# Shaping an antibody against a bacterial dehydratase

The target was 4a-hydroxytetrahydrobiopterin dehydratase from Chromatiaceae, or possibly one domain of it: MERKLVFADYELLREFLQRAGDLSEETGIYPNLSFGRTYVNLTLFADEQSGELTAESERFALRIDNLVEPPEEPMP

The starting binder was an antibody Fv, with heavy and light variable domains: VH: QVQLVQSGAEVKKPGSSVKVSCKASGGSLSLVGHILSWVRQAPGQGLEWMGGIEPDLGIINYAQKFQGRVTITADESTSTAYMELSSLRSEDTAVYYCARLSLSDENTVWGQGTTVTVSS VL: DIQMTQSPSSVSTSVGDRVTITCRASQDIEDDLAWYQQKPGKAPKLLIYDASSLASGVPSRFSGSGSGTDFTLTISTLQPEDFATYYCQQAYTTDFTFGGGTKVDIK

The two are predicted to dock like this:
Amino acid sequence: MERKLVFADYELLREFLQRAGDLSEETGIYPNLSFGRTYVNLTLFADEQSGELTAESERFALRIDNLVEPPEEPMP
Amino acid sequence: QVQLVQSGAEVKKPGSSVKVSCKASGGSLSLVGHILSWVRQAPGQGLEWMGGIEPDLGIINYAQKFQGRVTITADESTSTAYMELSSLRSEDTAVYYCARLSLSDENTVWGQGTTVTVSS
Amino acid sequence: DIQMTQSPSSVSTSVGDRVTITCRASQDIEDDLAWYQQKPGKAPKLLIYDASSLASGVPSRFSGSGSGTDFTLTISTLQPEDFATYYCQQAYTTDFTFGGGTKVDIK
Repeated sequence: MERKLVFADYELLREFLQRAGDLSEETGIYPNLSFGRTYVNLTLFADEQSGELTAESERFALRIDNLVEPPEEPMP
Repeated sequence: QVQLVQSGAEVKKPGSSVKVSCKASGGSLSLVGHILSWVRQAPGQGLEWMGGIEPDLGIINYAQKFQGRVTITADESTSTAYMELSSLRSEDTAVYYCARLSLSDENTVWGQGTTVTVSS
Repeated sequence: DIQMTQSPSSVSTSVGDRVTITCRASQDIEDDLAWYQQKPGKAPKLLIYDASSLASGVPSRFSGSGSGTDFTLTISTLQPEDFATYYCQQAYTTDFTFGGGTKVDIK
């Protein structure tokens, strides 16, 4: 699975990379990451035996999606 | 001001592994916007990026060609990075450089290179 | 994976000549291109970053130009110490890639 994630600036990109790194340390899932100043390319590899992503990798991808979307703050 | 100092030359047999070290001296292994990379050069050939690590973020990536054979690590307490290449073949004979390569500025630094010779 | 195509692969030339080396990226890399000089037995040396910015200590006879996909390194008046191999490198993404190199030899 491949994802391209775009950021308004490098500071936001670096904050995402920090949080993604923390998530990798927590889960043991380490995607291939390449990045420039405003984008990150993330690759998750399929399991060699099944040819499909593991459930752990699929959950990792969902958690990554939550890192790039700012939480909507509830109206007071 | 930072220098990258690599471990010495190695002679290896096919099928074995090699681990090359790269120590930062006079500065840090990491710098914002930089990736501590491993680049190899076979005799008479061009430069080939193998992979790199951003030590502050803990992010490692590998060139597709080397995925599964190369392992890159860093120990910030000793300011030293390591590259290990497994299942060596004769075509892995090359000079292996560590280099702190930049996305945006001139602060690129190269190590002196480590010659790895794979022969029986 | 961004492919960098460098040409020519070699050039035979004389001191005082103008040398032009080109580099083409397989996709738009903006101006995120570096040029290196390498002499036998030595690590590469940075000449140009961000396509056209001259690194500290590099002589002004070296210049870089281009953006997007097409880039050029120019040596305006070749000196004896400029016989070397030159590489471009995209710095657009951390999956760095190098051009195949251009060897500049004496005629």

The site combined a strand, running from N32 to F35, with nearby R37 and Y39 and a helix carrying R14, L17 and Q18. The antibody's CDR-H2 loop spanned helix and strand, with heavy E54 forming a salt bridge to R14. CDR-H3 rested against F35 and R37, while CDR-L3 hydrogen-bonded to the strand and Y39.

Antibody residues are always marked heavy or light, and unmarked residues belong to the target. Numbering runs sequentially along each chain. All structures and binding effects here were computed rather than measured, so they may be mistaken.

## The strand and the loops around it

Round 1 tried heavy I59L, changing a side chain that lay against target L17 and L33. The mutation was predicted to destabilize the complex, and the starting antibody remained the working design. No reliable pose emerged, though the result suggested that this hydrophobic patch was sensitive to where a side chain branched.

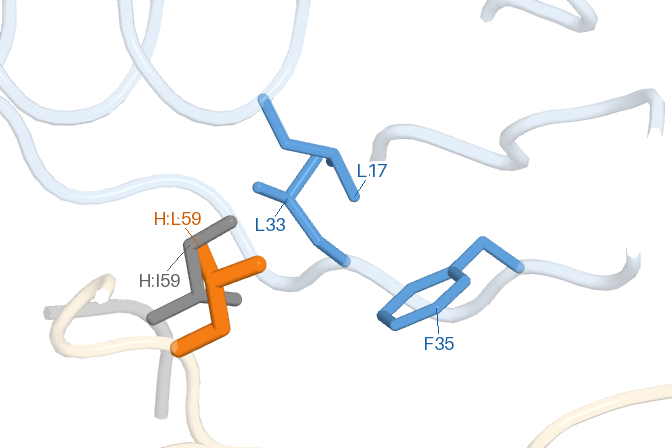
Heavy I59L is shown near L17, L33 and F35, with the old side chain gray, the new one orange and target residues blue. In every panel, a dashed line is a polar contact in that particular model; only those that persist from model to model count as bonds in the text.

Round 2 combined heavy T108P + light T93S. The heavy threonine had no lasting target contact, while the light one hydrogen-bonded to Y39. Together they were predicted to stabilize the complex, and both entered the working design. The serine kept the Y39 bond, and heavy I60 gained a backbone hydrogen bond to L33 as heavy N61 lost its own bond there. Proline may have stiffened CDR-H3, or the smaller serine may have eased the fit, but their effects could not be separated.

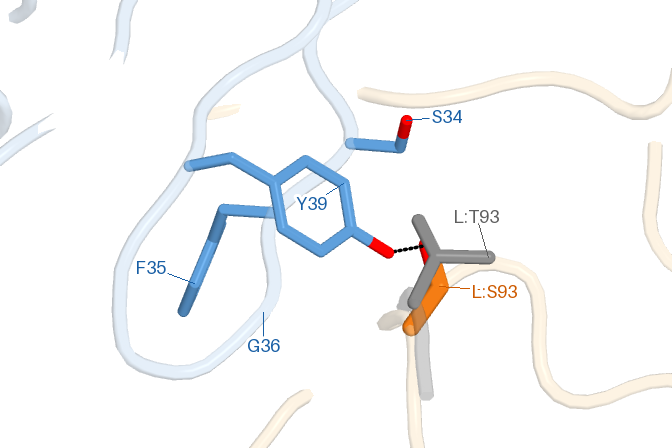
Light T93S is shown beside target S34, F35 and Y39.

In round 3, heavy I60F + light T94I changed residues that paired backbone to backbone with L33 and F35, respectively. Light T94 also leaned on F35 and bonded to its backbone through the side-chain hydroxyl. The prediction was a large destabilization, with no dependable pose. Isoleucine lacks that hydroxyl and phenylalanine adds bulk, so either could have upset the pairing.

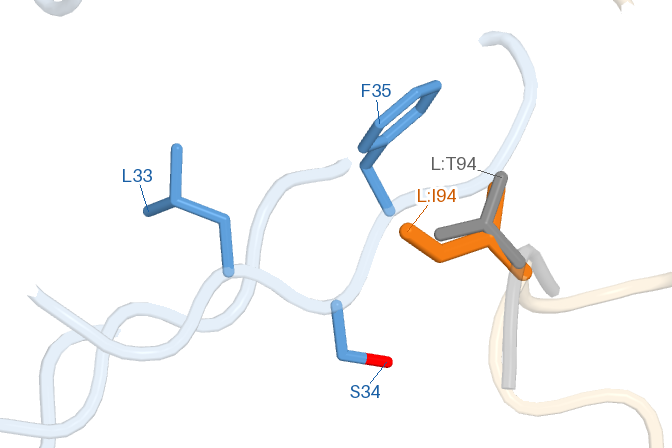
Light T94I appears with target L33, S34 and F35.

## The R37 loop and the helix

Round 4 made heavy L103V + heavy S104D. The leucine had covered F35, G36 and R37, while the serine only grazed R37. This pair was predicted to destabilize the complex strongly. Aspartate formed a salt bridge with R37, but valine reached only G36, and light S93 lost its Y39 bond. The new charge pair apparently could not repay those losses.

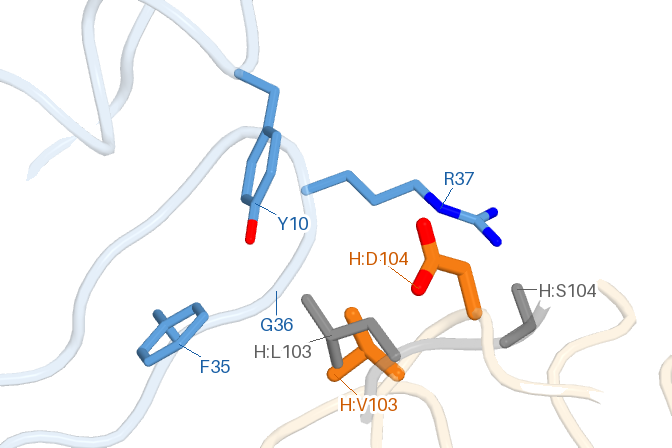
Heavy L103V + heavy S104D are drawn with target F35, G36 and R37.

Heavy L57Y + light T94P followed in round 5, replacing a leucine that touched L17 and Q18 and the threonine bonded to F35. The modelled complex was greatly destabilized, and the antibody could not be placed with confidence. Proline has neither a backbone NH nor a hydroxyl, a plausible handicap beside a strand, although tyrosine might also have crowded the helix.

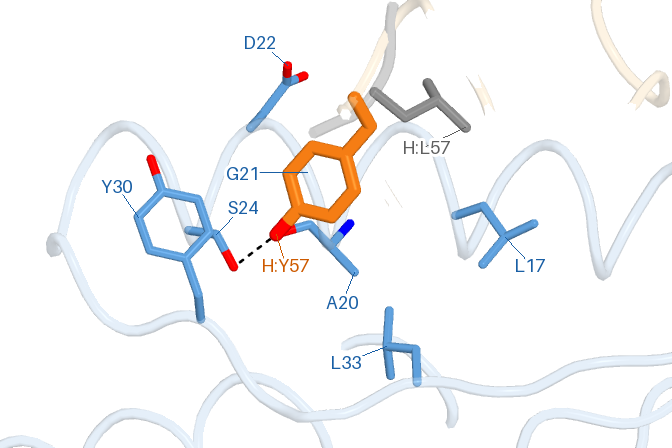
Heavy L57Y is shown among target L17, G21, Y30 and L33.

## CDR-L3 and CDR-H2 along the strand

Round 6 introduced light S93V + light D95Y. The serine hydrogen-bonded to Y39, and the aspartate had no steady partner in the working design. A large destabilization was predicted. Both new side chains settled against S34, and tyrosine bonded to N32, but the Y39 bond and the heavy I60 pairing with L33 disappeared. The extra bulk may have shifted the antibody along the strand.

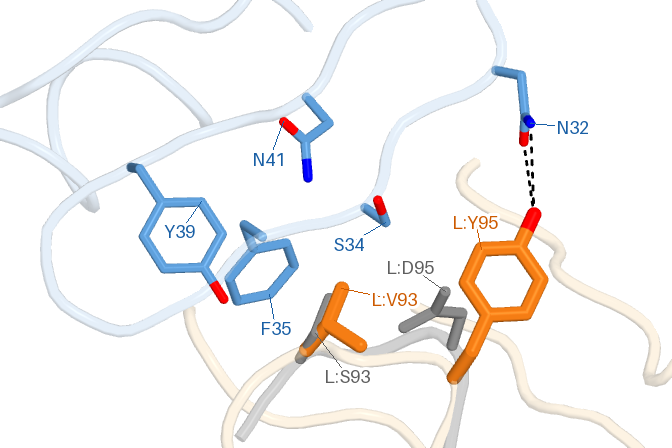
Light S93V + light D95Y appear near target N32, S34 and Y39.

Round 7 tested light Y92F + light T94S, at residues resting on Y39 and bonded to F35, respectively. These mutations were predicted to destabilize the complex severely. Yet both replacements kept the old contacts, and phenylalanine added a backbone bond to Y39. Elsewhere, heavy L103 lost touch with R37 while other contacts formed, leaving the size of the penalty unexplained.

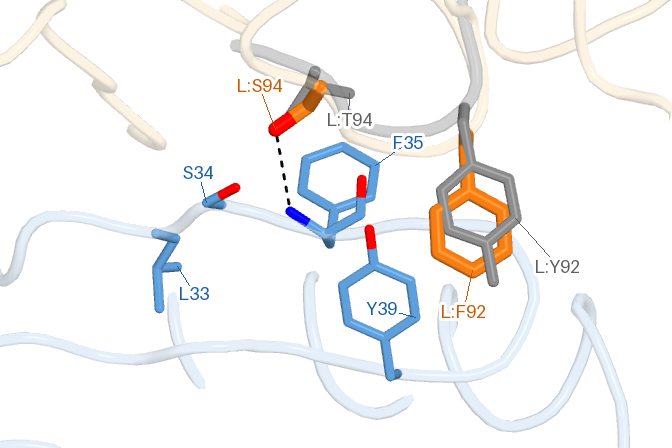
Light Y92F + light T94S are shown with target S34, F35 and Y39.

Round 8 brought heavy I59D + heavy N61Y. Both original residues touched L33, and the asparagine also met S34 and hydrogen-bonded to N32. The pair sharply destabilized the predicted complex and gave no trustworthy pose. A charge against hydrophobic L33 was probably costly, and the tyrosine may have lacked room.

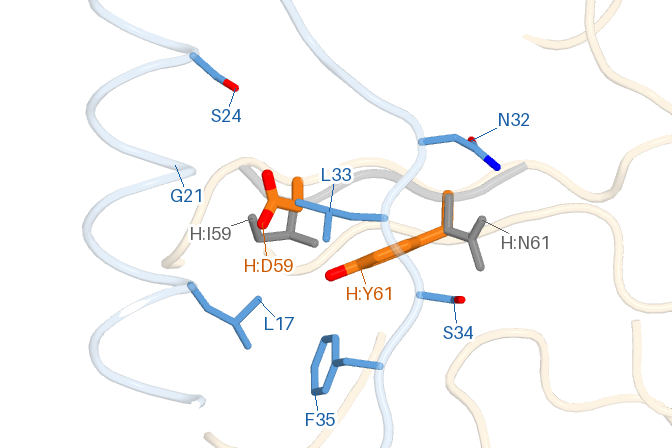
Heavy I59D + heavy N61Y are laid onto the earlier design's pose, near target L17, N32, L33 and S34.

In round 9, heavy N61T + light T94V replaced that same asparagine and the threonine facing F35. Strong destabilization was the computed result. Valine preserved the backbone pairing with F35 but had no hydroxyl for the side-chain bond. Heavy T61 bonded to the L33 backbone instead of N32, and heavy I60 lost its pairing. Either mutation could have disturbed the network along the strand.

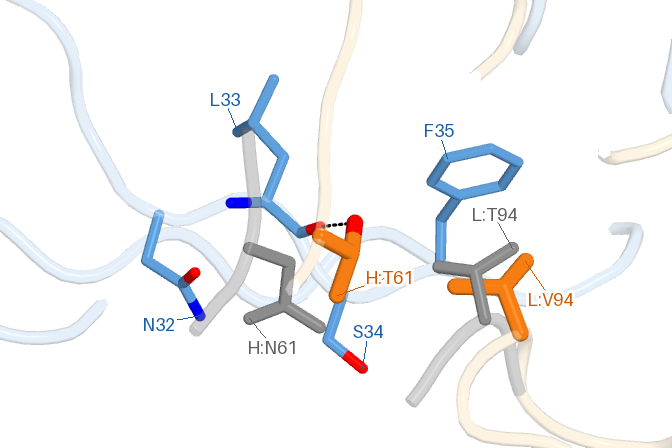
Heavy N61T + light T94V are drawn along target N32 to F35.

## The edges of the site: Y39, Y30 and Y10

Round 10 made one mutation, light Y92R, where the tyrosine lay against Y39. It was predicted to destabilize the complex by a wide margin. Arginine only brushed F35 and Y39, and neighbouring light S93 lost its hydrogen bond. A flexible, charged chain seemed a poor substitute for the ring's flat surface.

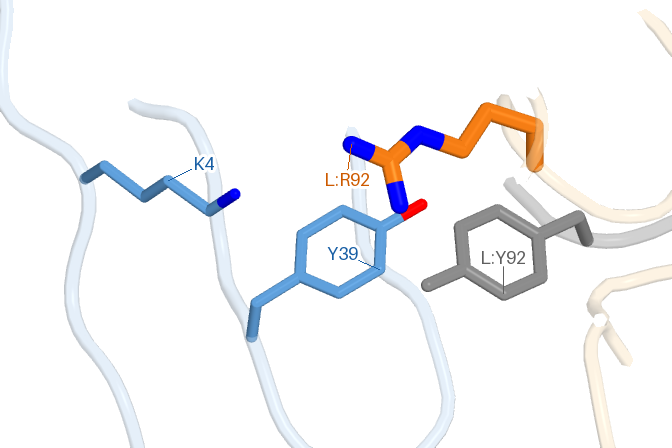
Light Y92R appears with target K4 and Y39.

Heavy G58D, in round 11, put a side chain on a glycine that scarcely reached Y30. Predicted stability was essentially unchanged, and the mutation was not kept. The aspartate and heavy I60 both gained contact with Y30, but the new negative charge sat near E25. Packing and repulsion may have cancelled out.

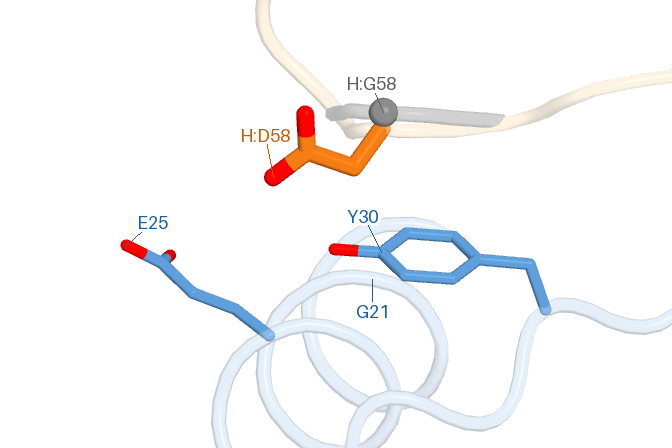
Heavy G58D is shown near target G21, E25 and Y30.

Round 12 tried heavy G33M + light S93T. The glycine had skimmed Y10 and R14, and the serine had bonded to Y39. The combination was predicted to destabilize the complex. Methionine lay against Y10, but the restored threonine touched Y39 without bonding, and heavy L103 slipped off R37. That fitted a preference for serine, although methionine could equally have been responsible.

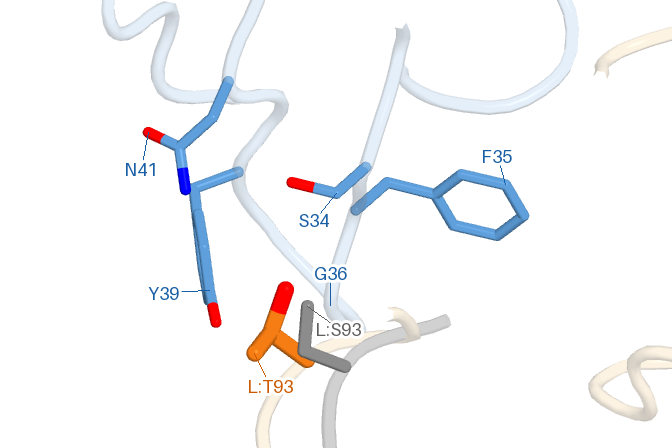
Light S93T is drawn beside target S34, F35 and Y39.

Round 13 tested heavy L103F, at the leucine spanning F35, G36 and R37. The modelled complex was about as stable as before, so leucine stayed. Phenylalanine retained those contacts and also reached Y10. Set beside the valine variant, this hinted that the position needed enough reach but gained little from extra size.

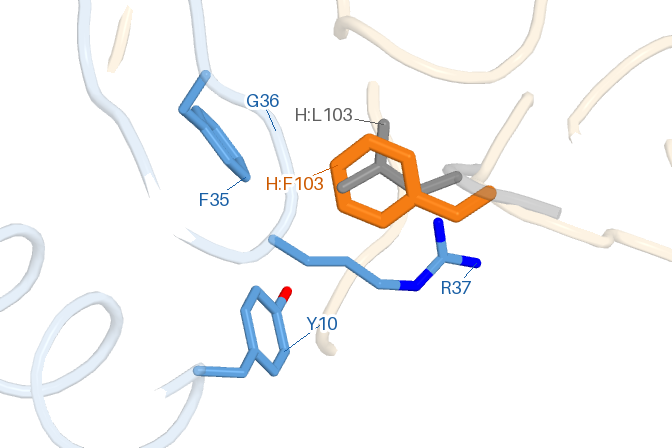
Heavy L103F appears among target Y10, F35, G36 and R37.

## Facing R14 and F35

Round 14 introduced heavy V32P in CDR-H1, where valine made only glancing contact with R14. The mutation was predicted to stabilize the complex and joined the working design. Proline touched R14 just as faintly, so contacts did not explain the gain. Its ring restricts the backbone and may have held the loop in a suitable shape.

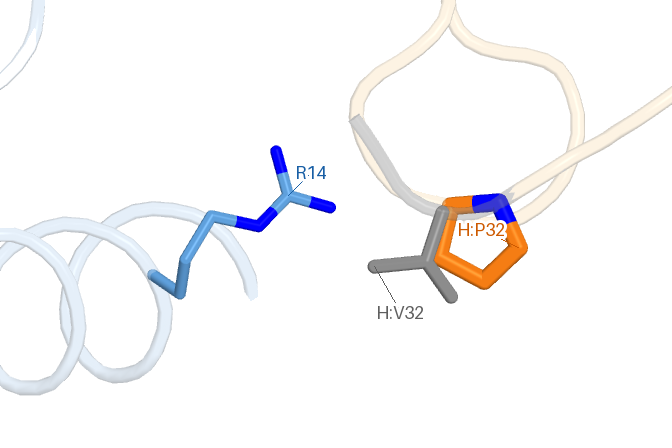
Heavy V32P is shown next to target R14.

In round 15, light T94N replaced the threonine that held F35 through both backbone and side chain. Destabilization was predicted, and threonine was retained. Asparagine made the same kinds of contact with F35, but heavy I60 and heavy N61 lost their bonds to L33 and N32 while contacts formed at Y10 and R14. Its different shape may have tipped the antibody toward the helix.

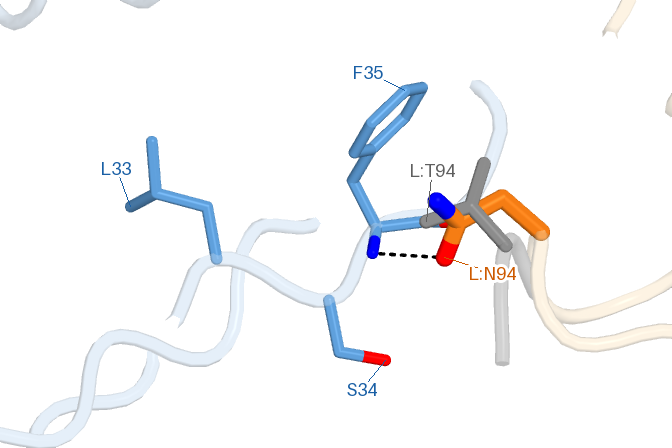
Light T94N is drawn with target L33, S34 and F35.

## The whole interface

The best design carried heavy V32P + heavy T108P + light T93S. Together these were predicted to stabilize the complex greatly relative to the start, with moderate confidence in the modelled interface.

Its sequence was: VH: QVQLVQSGAEVKKPGSSVKVSCKASGGSLSLPGHILSWVRQAPGQGLEWMGGIEPDLGIINYAQKFQGRVTITADESTSTAYMELSSLRSEDTAVYYCARLSLSDENPVWGQGTTVTVSS VL: DIQMTQSPSSVSTSVGDRVTITCRASQDIEDDLAWYQQKPGKAPKLLIYDASSLASGVPSRFSGSGSGTDFTLTISTLQPEDFATYYCQQAYSTDFTFGGGTKVDIK

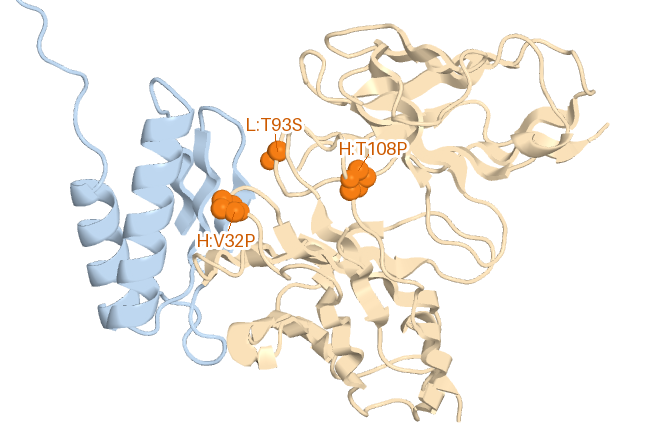
The final complex is shown with the target pale blue, the antibody pale orange and the mutated side chains as orange spheres.

The predictions favored a binder that paired with the target strand's backbone, through heavy I60 at L33 and light T94 at F35. Compact polar side chains suited this region: heavy N61 at N32, light S93 at Y39, and light T94 itself. Every variant replacing that threonine fared worse, though only asparagine was tested alone.

Around the strand, they favored hydrophobic cover from heavy L57 and heavy I59 near L17, heavy I35 on F35, and leucine or phenylalanine at heavy position 103. The aromatic ring of light Y92 suited Y39, and the heavy E54 salt bridge to R14 persisted untested. Prolines appeared in both gains, at loop positions with little or no target contact.

The predictions argued against putting charge in place of hydrophobic or aromatic contacts, adding bulk or proline where the antibody met the strand, and gaining new contacts at the expense of its backbone pairing.